# Side-chain replacements in a minibinder against a LysM domain-containing protein

A leucine with methionines close by marked the binding site on the target, a LysM domain-containing protein from Eubacteriales. A 73-residue minibinder faced this hydrophobic patch with its first and third helices. All structures and effects of sequence changes described here were computed, not measured.

Target sequence: MNFQEYRCRNYVIGNGDTLYSISREYNVPLPLILRLNPFVDIYNLQVGDEICIPVIEGASQDQVSEYVVAEGDSVQTVLDKYAIDMEDLIRNNSLSAMMLLPGIKLNIPNNND

Starting binder: SPSSFDRFVLAFFLAEAIYEGDEKMVRKLRKLVPEKDMPAVRAFARNPPAVARNYAEAYPRLKRRLEELIAAQ

Computed backbone of the complex, before any changes:
């Protein structure tokens, strides 16, 4: 088993695209794009060329903020601070994190979901 | 399969029961807690007063849900 699993998203090179600009746009390291596209000529990239852009499972979790539990916190102070429901907080954190000891990092879910 | 909230409720009260030596409740709840959650139960049981304090305002809601989960047996 590989340490990571990727899905290949097919991408058609457009006018003005570079592998560098694509790397920044899709937040994928350029070396990984090169590794997954070994036949792509980086010095002669043509409009209409097709490349694989790796999609990592779970990469969309950028919407979750972190909060470090402070002394004096309770579940209720955290819920009130972020205007979230206890079930949503629990769903986004391990059971051990929900001990709410000072210094524990909590994932704070996005209110728009 | 139980929700994350239900898993938390069961782990919380199993840890409470273990700490207090309530063997009847331990036997009842242990059947409902998956083995993968036992590390969290043991961690909660090492310091139940601190964990209970952190949930003091929510305790009635957690207790009500516990009673529902037991009754569904």
């Amino acid at each position: 088993m590989n340490f990571q699993e990727y899905r290949c998203r097919n991408y058609v090179i457009g006018n003005g695209d570079t592998l560098y600009s694509i790397s920044r746009e899709y937040n994928v390291p350029l070396p990984l794009i090169l590794r997954l596209n070994p036949f792509v000529d980086i010095y002669n990239l043509q409009v209409g060329d097709e490349i694989c852009i790796p999609v990592i499972e779970g990469a969309s979790q950028d919407q979750v903020s972190e909060y470090v539990v402070a002394e004096g916190d309770s579940v209720q102070t955290v819920l009130d601070k972020y205007a979230i429901d206890m079930e949503d907080l629990i769903r986004n954190n391990s059971l051990s994190a929900m001990m709410l000891l000072p210094g524990i990092k909590l994932n704070i879910p996005n209110n728009n979901d | 399969s139980p929700s994350s909230f239900d898993r938390f409720v069961l782990a919380f009260f199993l840890a409470e029961a273990i700490y207090e030596g309530d063997e009847k409740m331990v036997r009842k709840l242990r059947k409902l807690v998956p083995e993968k959650d036992m590390p969290a139960v043991r961690a909660f049981a090492r310091n139940p007063p601190a964990v209970a304090r952190n949930y003091a305002e929510a305790y009635p809601r957690l207790k009500r849900r516990l009673e529902e989960l037991i009754a569904a047996q």

Every replacement was made in the binder, and each mutant was compared with the parent sequence, meaning the best design up to that point.

## Serine 4 to methionine

Binder Ser4, in the first helix, rested against target Arg91. The predicted effect on binding was neutral, and serine stayed. Methionine also reached target Leu95, but the extra hydrophobic contact apparently added little.

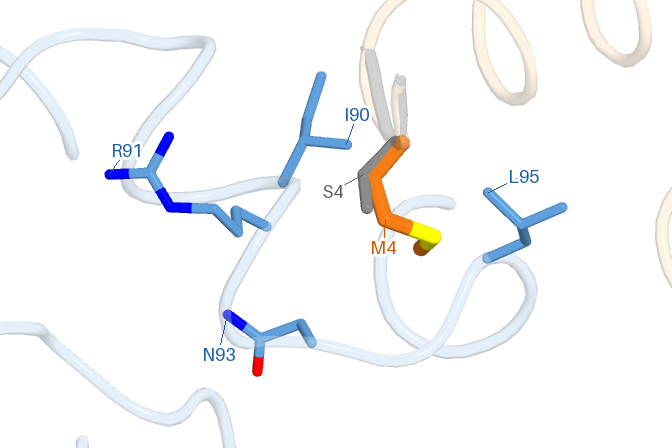
Serine 4 to methionine near target Ile90, Arg91 and Leu95, with the old side chain gray, the new one orange and target residues blue. Dashes in these pictures mark polar contacts in a single prediction; the text goes by what most predictions agree on, which may be fewer bonds.

## Serine 4 to tyrosine

The same serine beside target Arg91 became aromatic. This complex was predicted to bind less tightly than the parent's. Tyrosine touched target Ile90 and Arg91, but its rigid ring may have been harder to accommodate than flexible methionine.

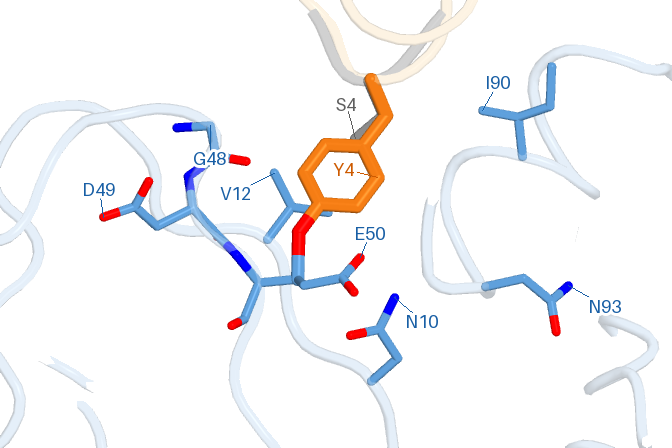
Serine 4 to tyrosine, with target residues including Ile90 and Asn93.

## Tyrosine 55 to phenylalanine

Binder Tyr55, in the third helix, lay among target Val75, Met98 and Leu100 and hydrogen-bonded to the Met98 backbone. In silico, removing its hydroxyl lowered affinity sharply. Phenylalanine kept those neighbors and touched target Met86, so the missing hydrogen bond was the likely cause.

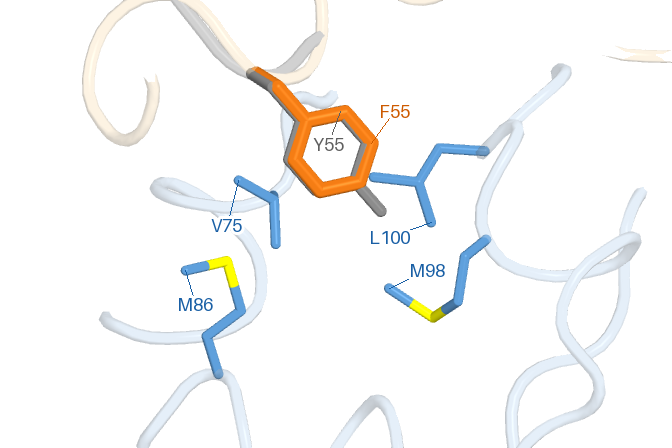
Tyrosine 55 to phenylalanine among target Val75, Met86, Met98 and Leu100.

## Phenylalanine 5 to glutamate

Binder Phe5, in the first helix, covered target Met86, Glu87 and Ile90. Calculations indicated that glutamate was neutral toward complex formation, and it was not kept. The binder backbone gained hydrogen bonds to target Glu87, perhaps offsetting both the adjacent like charges and the loss of binder Arg61's salt bridge to that residue.

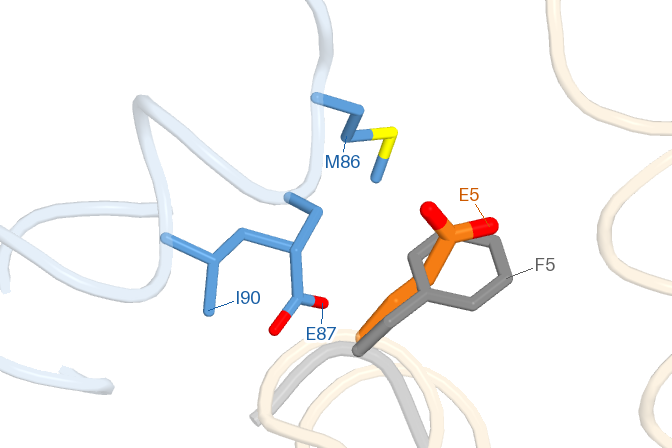
Phenylalanine 5 to glutamate beside target Met86, Glu87 and Ile90.

## Glutamate 57 to serine

Binder Glu57, in the third helix, leaned on target Gln76. Predicted binding improved with serine, and this mutant became the parent sequence. Serine only grazed target Val75 and Gln76. Possibly the smaller, neutral group avoided the cost of partly burying a charge.

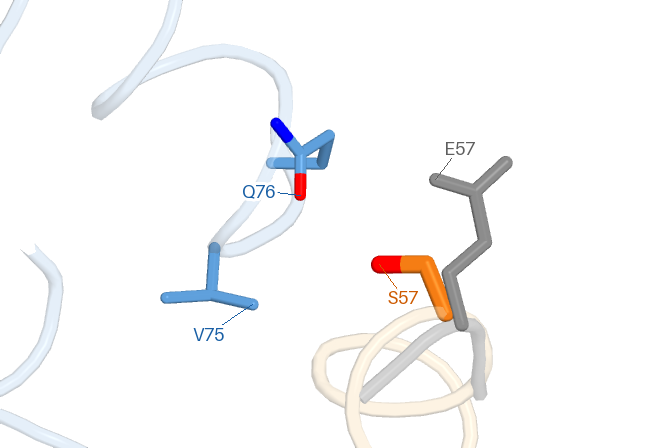
Glutamate 57 to serine beside target Val75 and Gln76.

## Proline 2 to leucine

Binder Pro2, in the N-terminal loop, had no lasting contact with the target. The computed verdict on leucine was no effect, so proline stayed. Leucine found no partner either.

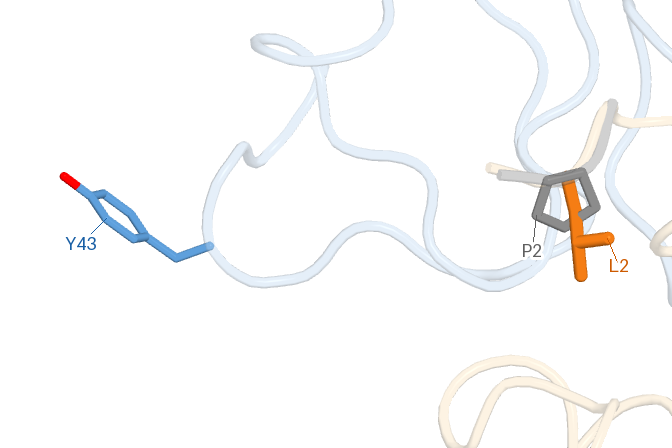
Proline 2 to leucine, shown with target Tyr43.

## Serine 3 to valine

Binder Ser3, in the same loop, also lacked a steady partner. The valine mutant was predicted to bind less tightly than the parent sequence. It gained a backbone hydrogen bond with target Asn93 and touched target Leu95, but binder Val51 and Tyr55 lost contact with target Met99 and Met86, respectively. Engaging the loop may have compromised the third helix's fit.

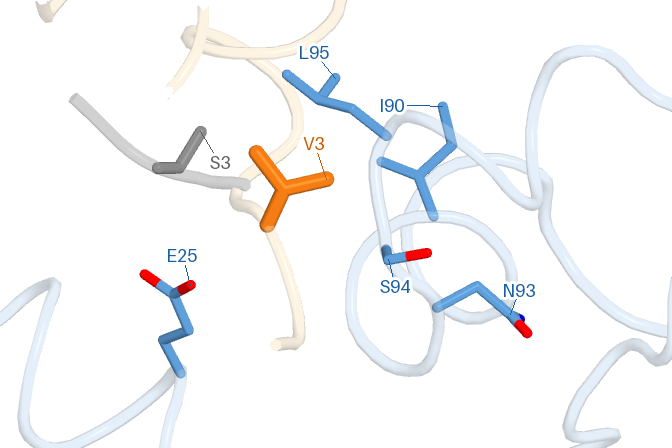
Serine 3 to valine near target Asn93, Ser94 and Leu95.

## Alanine 40 to tyrosine and arginine 61 to leucine

In the third helix, binder Ala40 touched target Leu95, while binder Arg61 formed salt bridges with target Asp85 and Glu87 and lay against Met86. In silico, the pair greatly lowered affinity. Tyrosine reached target Leu95 and Ser96, and leucine retained only Met86. Lost charge pairing, crowding by the ring, or both could have been responsible.

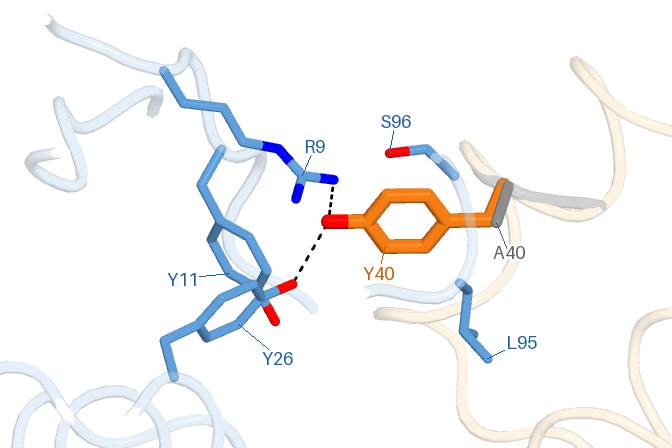
Alanine 40 to tyrosine, with target residues including Leu95 and Ser96.

## Serine 3 to glutamate and arginine 7 to isoleucine

Binder Ser3 had no regular contact, and Arg7, in its first helix, only brushed target Leu95. Calculations indicated that these replacements disfavored complex formation. The contacts were essentially unchanged and did not explain the decline.

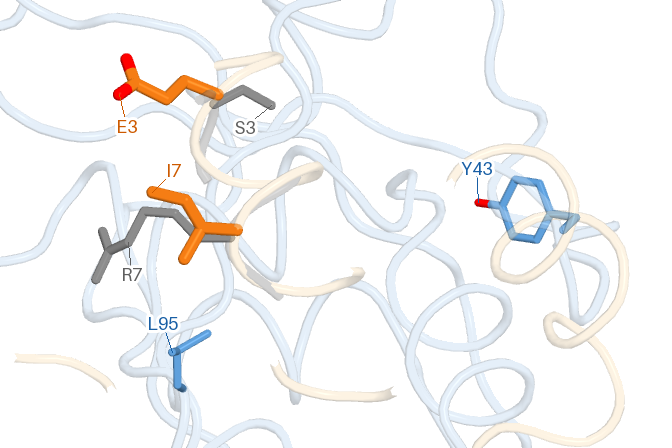
Serine 3 to glutamate and arginine 7 to isoleucine, with target Tyr43 and Leu95.

## Arginine 61 to valine

Binder Arg61, the partner of target Asp85, Met86 and Glu87, was now replaced alone. Predicted binding deteriorated. Valine held none of those contacts, suggesting that arginine's long, positively charged side chain suited a methionine flanked by acids.

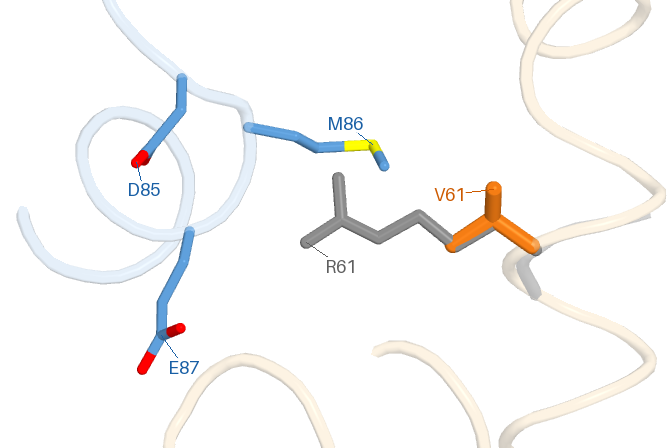
Arginine 61 to valine opposite target Asp85, Met86 and Glu87.

## Valine 51 to glycine and alanine 58 to serine

Binder Val51 and Ala58, both in the third helix, touched target Met99 and Met86, respectively. The prediction for this pair was unfavorable. Glycine lost contact, and serine only skimmed target Val75, Gln76 and Met86. Reduced hydrophobic packing or a helix loosened by glycine could explain it, though neither replacement was tested alone.

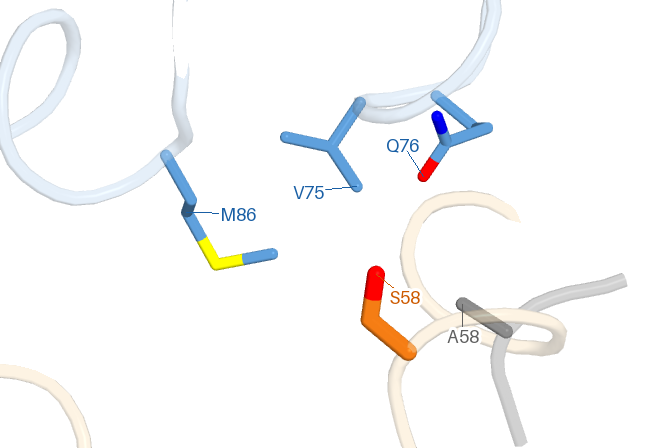
Alanine 58 to serine near target Val75, Gln76 and Met86.

## Phenylalanine 8 to leucine

Binder Phe8, in the first helix, nestled against target Ile90, Leu95 and Met98. The mutant was predicted to bind about as tightly as the parent sequence, which was retained. Leucine lost Met98 but kept the other partners, so a smaller hydrophobic group seemed sufficient.

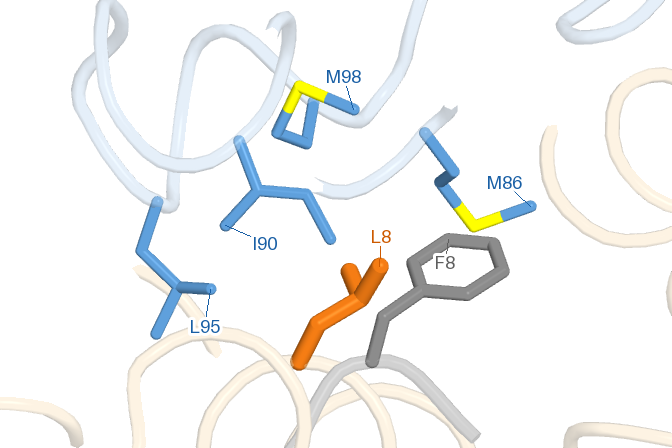
Phenylalanine 8 to leucine among target Met86, Ile90, Leu95 and Met98.

## Phenylalanine 5 to arginine and alanine 50 to phenylalanine

Binder Phe5 covered target Met86, Glu87 and Ile90, while binder Ala50, in the third helix, just reached target Leu101. In silico, affinity fell steeply. Arginine made only glancing contact, and the new ring lay on target Leu100, Leu101 and Pro102. Binder Asn54 lost its hydrogen bond to target Leu100, and binder Arg61 its salt bridge to target Glu87. Those losses probably outweighed the new packing, whichever replacement caused them.

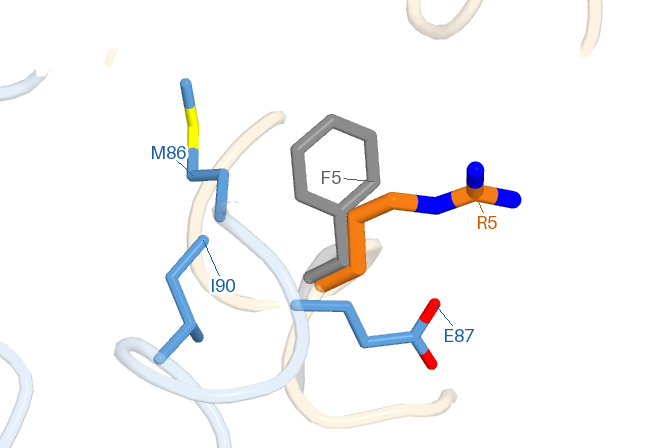
Phenylalanine 5 to arginine beside target Met86, Glu87 and Ile90.

## Phenylalanine 44 to methionine and tyrosine 59 to arginine

In the third helix, binder Phe44 touched target Leu95 and Met99, whereas binder Tyr59 had no steady partner. Calculations indicated that the pair favored complex formation, and both entered the parent sequence. Methionine lay against target Met99, arginine stayed off the target, and binder Leu62 regained target Met86. The helix may have settled better, but the credit could not be divided.

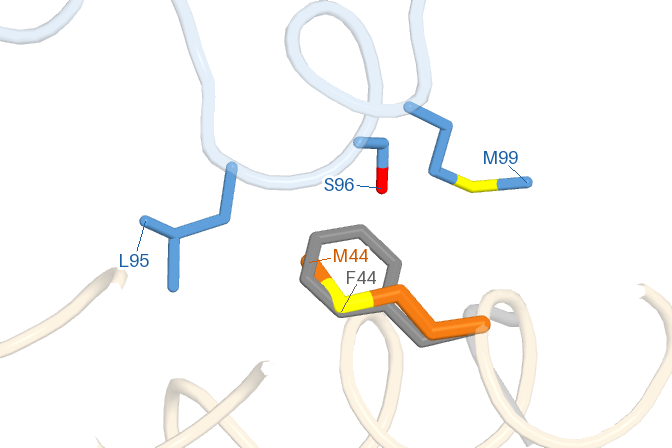
Phenylalanine 44 to methionine near target Leu95, Ser96 and Met99.

## Asparagine 54 to leucine

Binder Asn54, in the third helix, hydrogen-bonded through its side chain to the backbone of target Met99 and Leu100. Predicted binding deteriorated severely with leucine. The main-chain bond to target Val75 survived, and leucine touched target Ser74 and Leu100, but nonpolar packing apparently could not replace the amide's hydrogen bonds.

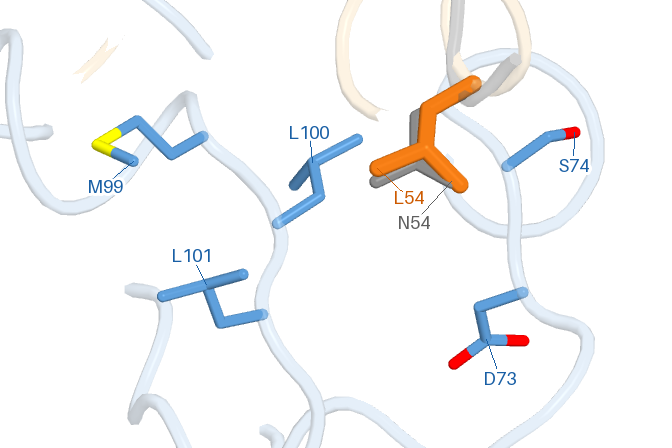
Asparagine 54 to leucine near target Ser74, Met99 and Leu100.

## Lysine 36 to glutamate

Binder Lys36, early in the third helix, made no persistent target contact. The charge reversal had no predicted effect and was not kept. Glutamate likewise stayed clear of the target.

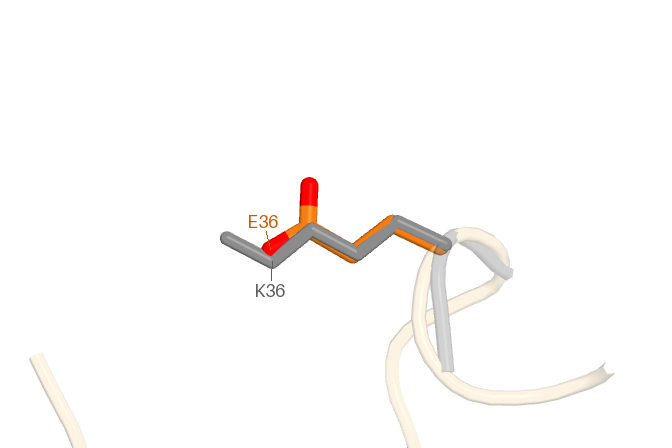
Lysine 36 to glutamate, with no target residue close enough to show.

## Proline 48 to glutamate

Binder Pro48 sat within the third helix, off the interface. The mutant was predicted to bind more tightly and became the parent sequence. Glutamate had no target partner, but neighboring binder Asn47 now touched target Leu101. Proline lacks the amide hydrogen used in helical bonding, so its removal may have let this stretch adopt a better shape.

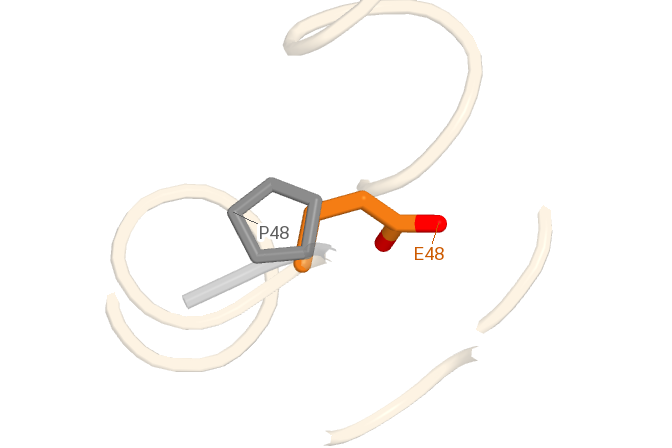
Proline 48 to glutamate, with no target residue in range.

## Aspartate 37 to glycine

Binder Asp37, early in the third helix, rested on target Leu95. In silico, glycine lowered affinity drastically. That contact vanished, the binder shifted on the target, and binder Ser4 left target Ile90 and Arg91. Lost packing and added backbone flexibility may both have contributed.

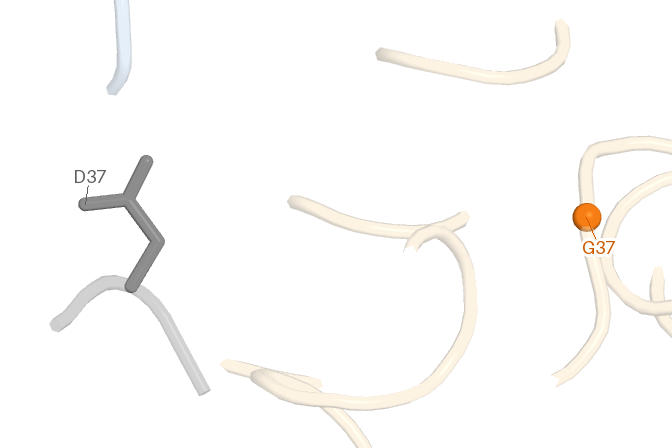
Aspartate 37 to glycine, with the old binder overlaid on the new pose and no target residue nearby.

## Proline 39 to glutamate and methionine 44 to phenylalanine

In the third helix, binder Pro39 had no stable contact, while binder Met44 by now touched target Leu95 and Met99. Calculations indicated that the pair was neutral, leaving the parent sequence unchanged. Glutamate found no partner and phenylalanine kept methionine's contacts, suggesting that either hydrophobic residue could serve, unless the two replacements offset each other.

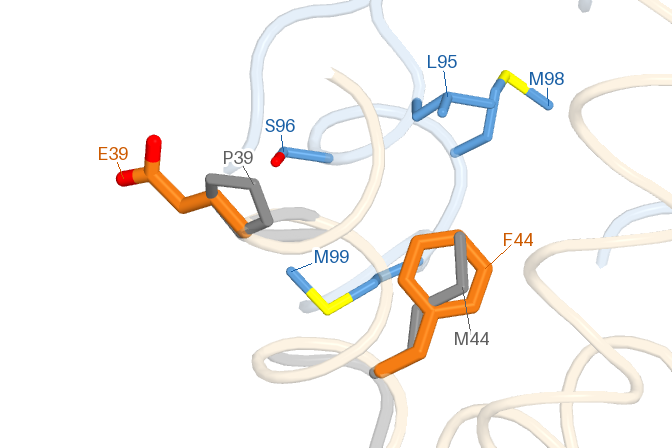
Proline 39 to glutamate and methionine 44 to phenylalanine, with target Leu95, Ser96, Met98 and Met99.

## The resulting design and what the predictions favored

The best design carried glutamate 57 to serine, phenylalanine 44 to methionine, tyrosine 59 to arginine and proline 48 to glutamate. Its predicted binding was far better than the starting binder's, and its interface was modelled with confidence.

Final binder: SPSSFDRFVLAFFLAEAIYEGDEKMVRKLRKLVPEKDMPAVRAMARNEPAVARNYASARPRLKRRLEELIAAQ

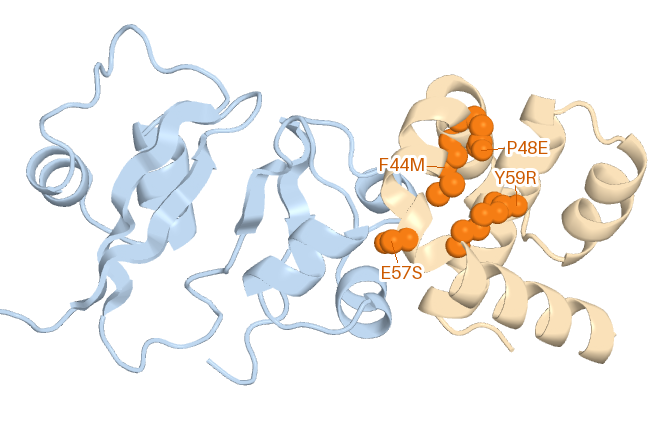
The final complex, with the target pale blue, the binder pale orange and the replaced side chains as orange spheres.

Above all, the predictions favored side chains that hydrogen-bonded to the target backbone from Met98 to Leu100: asparagine at binder position 54 and tyrosine at 55. They also favored keeping binder Asp37 against target Leu95, and binder Arg61 beside target Asp85 and Glu87.

Around these, binder positions 5, 8, 40, 44, 51 and 58 supplied hydrophobic cover for target Met86, Ile90, Leu95 and Met99. There was some latitude, since binder position 8 accepted leucine and position 5 even accepted glutamate. Serine was preferred to glutamate at 57, and glutamate to proline at 48.

The predictions argued against nonpolar replacements at binder positions 54, 55 and 61, glycine at 37, tyrosine at 4 and valine at 3. Bulky rings at 40 and 50 and glycine at 51 were also suspect, although they appeared only in double mutants. Added contacts were no guarantee of better predicted binding, especially when existing hydrogen bonds or salt bridges were lost along the way.